Mutating a minibinder against RsbW

The target was the anti-sigma B factor RsbW from Terrabacteria group bacterium ANGP1.

Target sequence: MVSGRAPRAPARRRTGQTAEAVEVTIPAKPEFISVARLTAATVAGRQGFSYDDVEDLKIAVSEACNALILAGTGGSPLALRFSLEPDTLEIRIETGGPGLELGPAASSDRKRLDEGRLGVFLMQCLVDGAEVRRSEQGRAELRLVKRRQRR

Starting binder sequence: EPEYVAILPGRNERGKRVRLRIRWRSEDEAEAEHLRDLIRRVDRRFGSAFTAERFVRILRRIADKLGLPFDFEIEAEELD

Modelled complex:
Amino acid sequence: MVSGRAPRAPARRRTGQTAEAVEVTIPAKPEFISVARLTAATVAGRQGFSYDDVEDLKIAVSEACNALILAGTGGSPLALRFSLEPDTLEIRIETGGPGLELGPAASSDRKRLDEGRLGVFLMQCLVDGAEVRRSEQGRAELRLVKRRQRR
Amino acid sequence: EPEYVAILPGRNERGKRVRLRIRWRSEDEAEAEHLRDLIRRVDRRFGSAFTAERFVRILRRIADKLGLPFDFEIEAEELD
């Protein structure tokens, strides 16, 4: 029920034309990462992703959340949005902290593969796209994309 | 050209224990040893959670993402 000139708060929670999305807000603490991980598994399962793709997404979301928490969130929770597209799942994770620095895929610098960076690197390997952006409020936002293969 | 090997325990999709043998070739010894270290780190962090088939798939994704031109040959031998 929308009347042209007057904006409304509910529309700001959704990205563009997406009719279906799942939104989850978790405290920025390691013990709550399982909620994000299980949400990813449930959403991907309902969208018909293969067992391997669901497992990839669970790892990628877990590593993403862990890395964002370690980078610091300024005391703010992590806000996750799972957007359901045909044959793809887009996951946006907004943080009150600095976000992540994503390395170039072609880098062979051995120091970039140390223990502290393995999780972010694995996250990037297990999805089809990963990028860092700024939200409309200027907060860091990590965007992950996984495409469903039909075989 | 020099050949490198990593041998890891694992389980196949049927739950049988396997010996996973990963071989690759490289003219750059330092890069080849770096890859060995990467395989060990991934195995340590995730190895018990993955089937051998999935571990191999993840490893190939990692190599592709790093732009490593290694040609992996991978065998899984069932154990008793």
């Amino acid at each position: 029920m929308v009347s042209g000139r007057a904006p409304r708060a509910p529309a700001r929670r959704r990205t563009g034309q997406t009719a279906e999305a799942v939104e989850v807000t978790i405290p920025a603490k390691p013990e709550f990462i399982s909620v994000a991980r299980l949400t990813a598994a449930t959403v991907a399962g309902r969208q018909g992703f293969s067992y391997d793709d669901v497992e990839d997404l669970k790892i990628a979301v877990s590593e993403a959340c862990n890395a964002l928490i370690l980078a610091g969130t300024g005391g703010s929770p992590l806000a996750l949005r799972f957007s359901l597209e045909p044959d793809t799942l887009e996951i946006r994770i907004e943080t009150g902290g600095p976000g992540l620095e994503l390395g170039p895929a072609a880098s062979s610098d051995r120091k970039r593969l140390d223990e502290g960076r393995l999780g972010v690197f694995l996250m990037q390997c297990l999805v089809d796209g990963a990028e860092v952006r700024r939200s409309e409020q200027g907060r860091a936002e990590l965007r992950l994309v996984k495409r469903r293969q039909r075989r | 050209e020099p050949e490198y090997v990593a041998i890891l325990p694992g389980r196949n999709e049927r739950g049988k224990r396997v010996r996973l043998r990963i071989r690759w070739r490289s003219e750059d010894e330092a890069e080849a040893e770096h890859l060995r270290d990467l395989i060990r780190r991934v195995d340590r962090r995730f190895g018990s959670a993955f089937t051998a088939e999935r571990f191999v798939r993840i490893l190939r994704r990692i190599a592709d993402k790093l732009g490593l031109p290694f040609d992996f040959e991978i065998e899984a031998e069932e154990l008793d």

All structures and binding effects here were computed, and none has been tested by experiment.

The first mutant, R45K with R54M, gave a predicted loss of affinity against the starting binder, which stayed the template. On binder helix 1, R45 had formed a salt bridge with target E63. On helix 2, R54 had bridged to target D56, lain against E55 and hydrogen-bonded to its backbone. The mutant could not be placed reliably on the target, so neither mutation could be singled out.

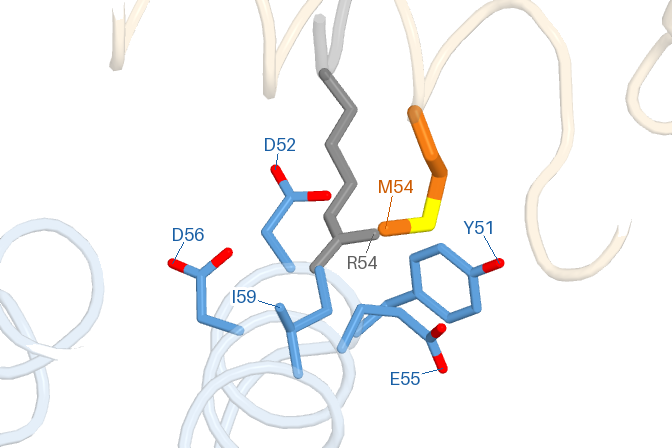
Binder R54M near target E55, D56 and I59, with the old side chain gray, the new one orange and target residues blue. Here and below, any dashes link polar atoms that lie close in one sampled model; a bond that most other predictions lack is treated as absent in the text.

R44S with L66N likely made the binder neither tighter nor looser, and was not kept. Serine on helix 1 gave up the salt bridge to target E115, while asparagine on helix 2 still rested on target L113 and F121. A new bridge from binder R54 to target D52 may have offset the loss.

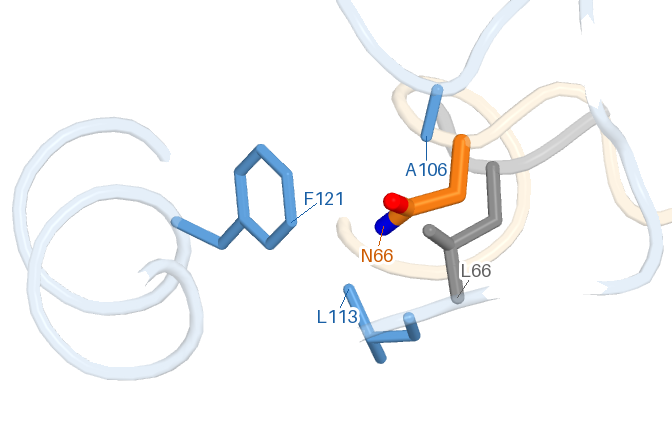
Binder L66N near target A106, L113 and F121, with the old binder laid onto the new pose.

After R54W with R57S, the modeled interface was plausibly less stable, and the template was unchanged. Both helix 2 arginines had faced an acidic patch, R54 pairing with target D56 and R57 with D52. No dependable pose emerged, leaving open whether lost charge or tryptophan's bulk mattered.

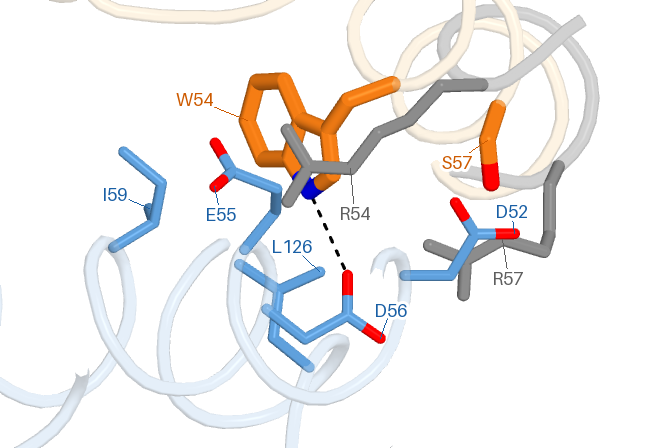
Binder R54W and R57S near target D52, E55, D56 and I59.

R57Y with R61E was predicted to be neutral for binding and was set aside. Tyrosine lost the bridge to target D52. Further along helix 2, glutamate touched target C125 but lacked the arginine's hydrogen bonds to the C125 and V127 backbone. The pose shifted, perhaps compensating as binder H34 reached target K111 and binder R45 paired with target E115.

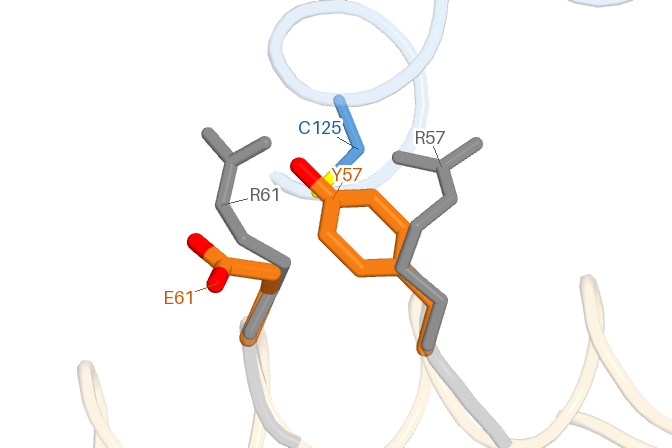
Binder R61E and R57Y with target C125, the old binder laid onto the new pose.

With E13R and I58V, the complex was expected to be more stable, and this mutant became the template. Loop position 13 had no lasting target contact before or after, and the shorter valine on helix 2 only grazed target L126, where isoleucine had packed. These contacts did not explain the gain, though the more positive charge may have suited the target's acidic patch.

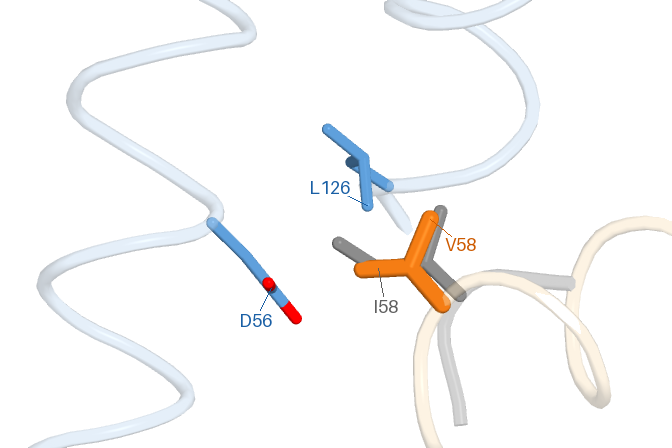
Binder I58V near target D56 and L126.

The computed consequence of L38M with R41V, both on helix 1, was preserved binding, and the template stood. Position 38 remained marginal, brushing target L113. R41 had hydrogen-bonded to the backbone of target L113 and D114, bridged to E115 and leaned on L118, whereas valine merely packed against E115. The arginine's polar contacts therefore seemed dispensable.

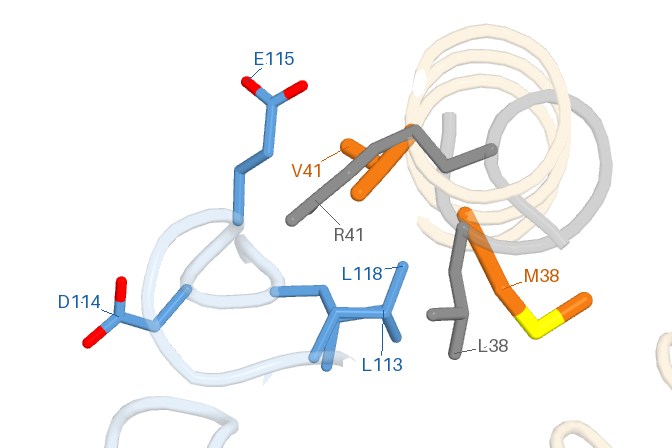
Binder R41V and L38M near target L113, D114, E115 and L118.

R41M with R61K gave a large predicted gain in affinity, and both were carried forward. Methionine traded the arginine's polar bonds for packing along target D114, E115 and L118, a flexible nonpolar chain reaching a leucine that valine had missed. K61 gave up the backbone hydrogen bonds and settled on target L126, despite the like charge of target K146 nearby. Binder R57 also gained a bridge to target D52. The benefit could not be divided between the two mutations.

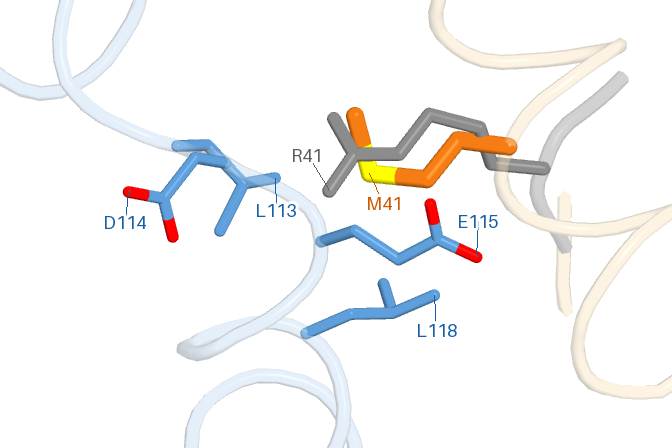
Binder R41M near target L113, D114, E115 and L118.

H34Y likely made a tighter binder and joined the template. Histidine at this helix 1 position had made no persistent contact, but tyrosine lay against target R110 and hydrogen-bonded to its backbone. As the only mutation it earned the credit, probably because its longer ring offered both a packing surface and a hydroxyl.

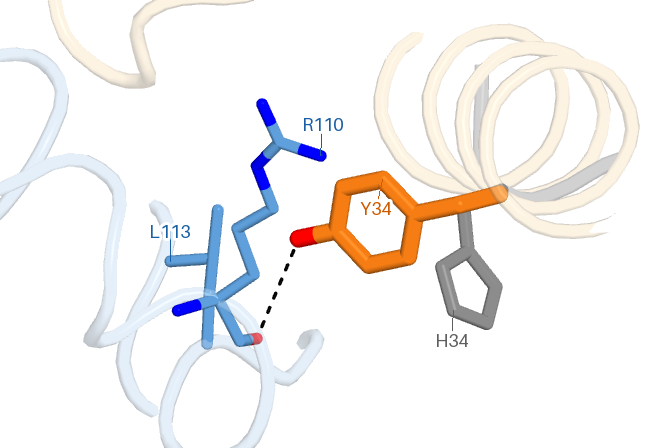
Binder H34Y near target R110 and L113.

Following R44N with L66M, the modeled interface was plausibly less stable, so both were dropped. Asparagine lost the bridge to target E115. Methionine kept target F121 but lost L113 and the backbone hydrogen bond to R110, and binder E31, Y34 and G67 lost their polar bonds to R110 too. Since R44S with L66N had been tolerated earlier, disruption of this newer R110 cluster seemed the likelier cause.

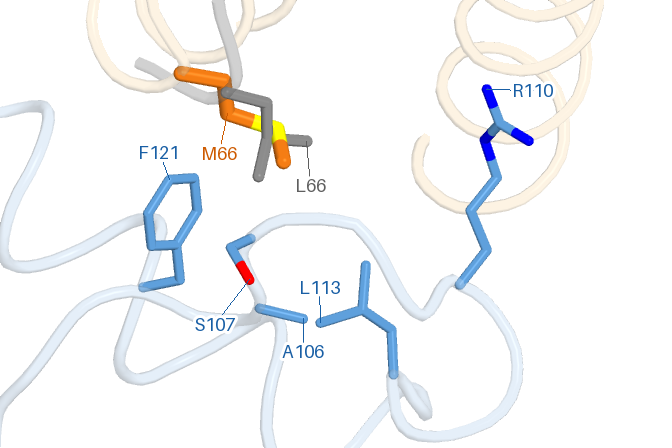
Binder L66M near target R110, L113 and F121.

Y34D with R45E was a large predicted downgrade to binding and was discarded. Aspartate scarcely reached target R110. Glutamate still touched target L118, but replaced the partner of target E63 with a like charge. Binder V58 also left target L122, and binder G67 lost its bond to R110. Weakening two separate anchors at once could account for the size of the drop.

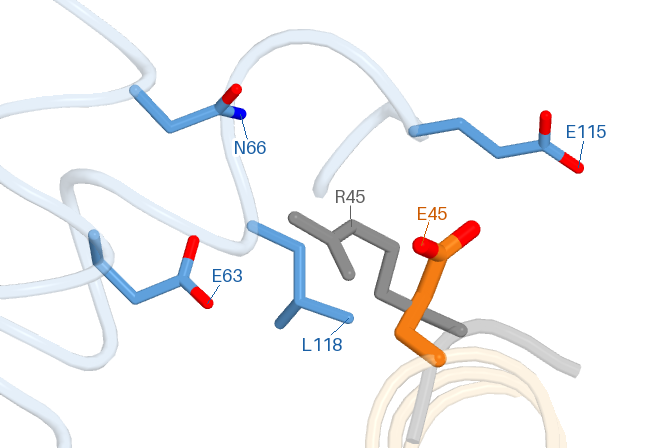
Binder R45E near target E63, N66, E115 and L118.

With I62V alone, the complex was expected to be less stable, and isoleucine was retained. From helix 2 it had packed on target F121 and L122, while valine reached only F121. Removing a single methyl group apparently left this hydrophobic surface underfilled.

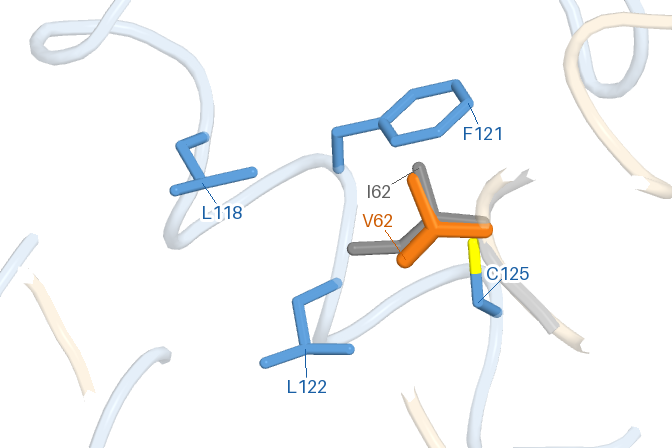
Binder I62V near target L118, F121, L122 and C125.

The computed consequence of R54D with F70V was strengthened binding, making this the new template. R54 had bridged to target D52 and D56 and packed on E55 and I59. Aspartate surrendered all of that and sat near the like charge of E55, while loop position 70 made no regular target contact in either form. The contacts did not explain the gain, but R54 was evidently not essential in this template.

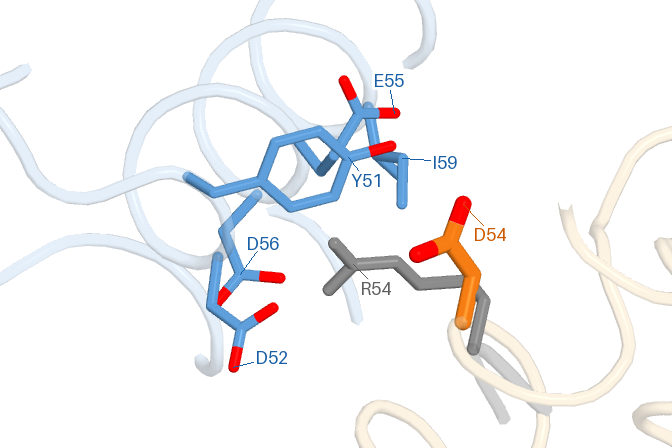
Binder R54D near target D52, E55, D56 and I59.

F46L gave a predicted loss of affinity and was not adopted. The helix 1 phenylalanine had covered target E63, L118 and L122, whereas leucine touched I59 instead. Binder M41 and V42 also came off target L118, and binder V58 moved from target L122 to L126. The broad ring probably seated the surrounding hydrophobic contacts as well as its own.

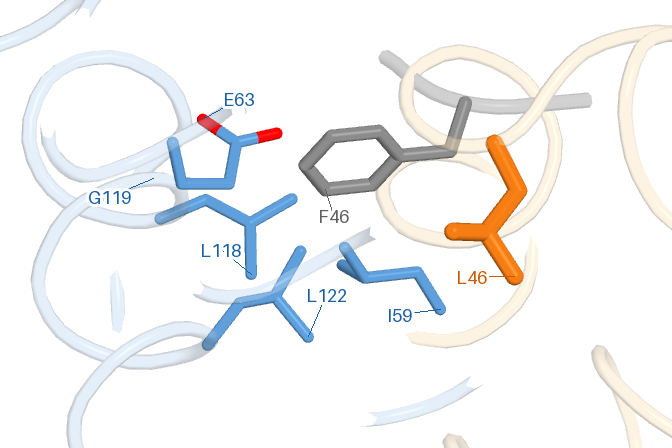
Binder F46L near target I59, E63, L118 and L122.

E31D with A49R, both on helix 1, likely left binding neither tighter nor looser, and the template was kept. The shorter aspartate lost the salt bridge to target R110, while arginine formed one with target E63 where alanine had contributed no contact. The two effects may have canceled.

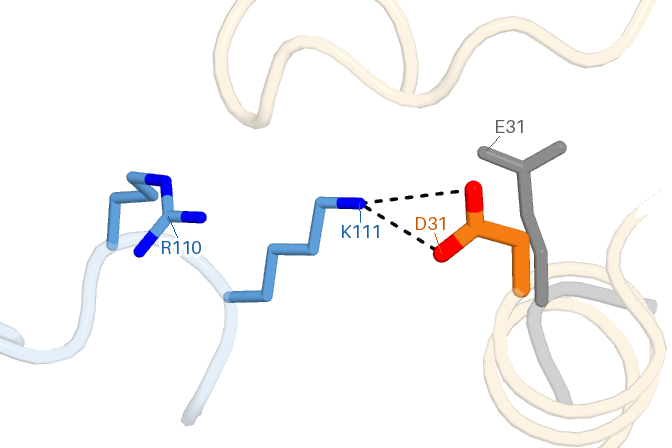
Binder E31D near target R110 and K111.

After Y34E with F50M, the modeled interface was plausibly as stable as before, and neither was carried forward. Glutamate replaced tyrosine's packing and hydrogen bond with a salt bridge to target R110. Methionine, in the loop between the helices, only skimmed target I59, where phenylalanine had packed. Binder M41 and L66 gained target L113, and binder K65 made a backbone hydrogen bond with target S107, which may have made up the difference.

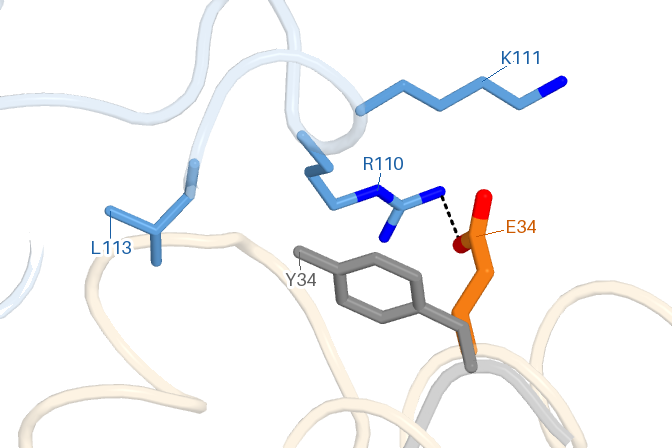
Binder Y34E near target R110, K111 and L113.

Y34D with K61H was a predicted downgrade to binding and was rejected. This time aspartate did bridge to target R110, though without tyrosine's packing. K61, by now paired with target D56, gave way to a histidine that hydrogen-bonded to D56 and touched target L126. Either the short acid or the loss of lysine's full charge could have been responsible.

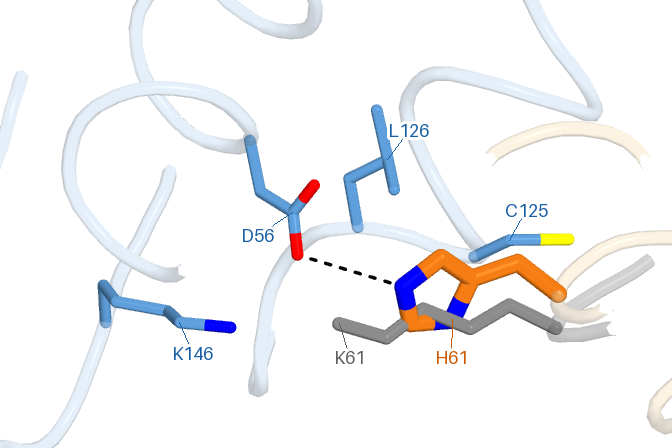
Binder K61H near target D56, C125, L126 and K146.

The best design overall carried E13R, H34Y, R41M, R54D, I58V, R61K and F70V. It had a confidently modeled interface and was predicted to bind far better than the starting binder.

Final binder sequence: EPEYVAILPGRNRRGKRVRLRIRWRSEDEAEAEYLRDLIRMVDRRFGSAFTAEDFVRVLRKIADKLGLPVDFEIEAEELD

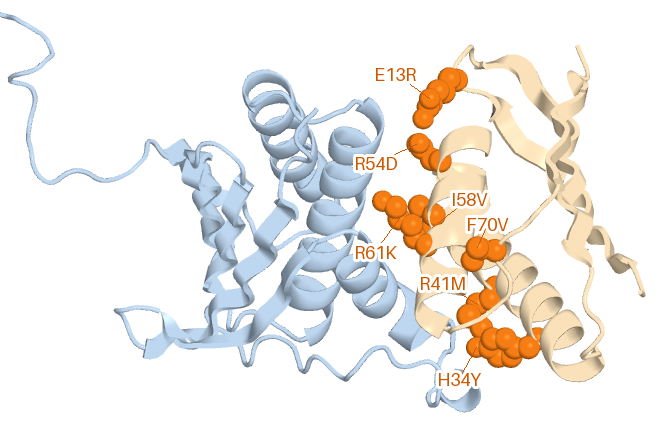
The final complex, with the target pale blue, the binder pale orange and side chains that differ from the start as orange spheres.

The predictions favor a binder that fills the hydrophobic surface at target L118, F121 and L122. Single mutations support an aromatic F46 and a full-length I62, with binder M41, V42, V58 and L66 packing alongside and F50 covering target I59. They also favor holding target R110 with binder Y34, helped by E31 and backbone bonds from L66 and G67. Glutamate at 34 was tolerated in one pair.

Around that core, the models favor positive side chains facing the target's acids: binder R44 at E115, R45 at E63, R13 and R57 at D52, and R57 and K61 at D56. This evidence comes from paired mutations, and not every bridge is needed, since the arginines at 41 and 54 were replaced in mutants predicted to bind better. The predictions argue against smaller side chains at 46 or 62 and against loosening the contacts around target R110. Less certainly, they disfavor aspartate at 34 and replacing R45, each tested only alongside another mutation.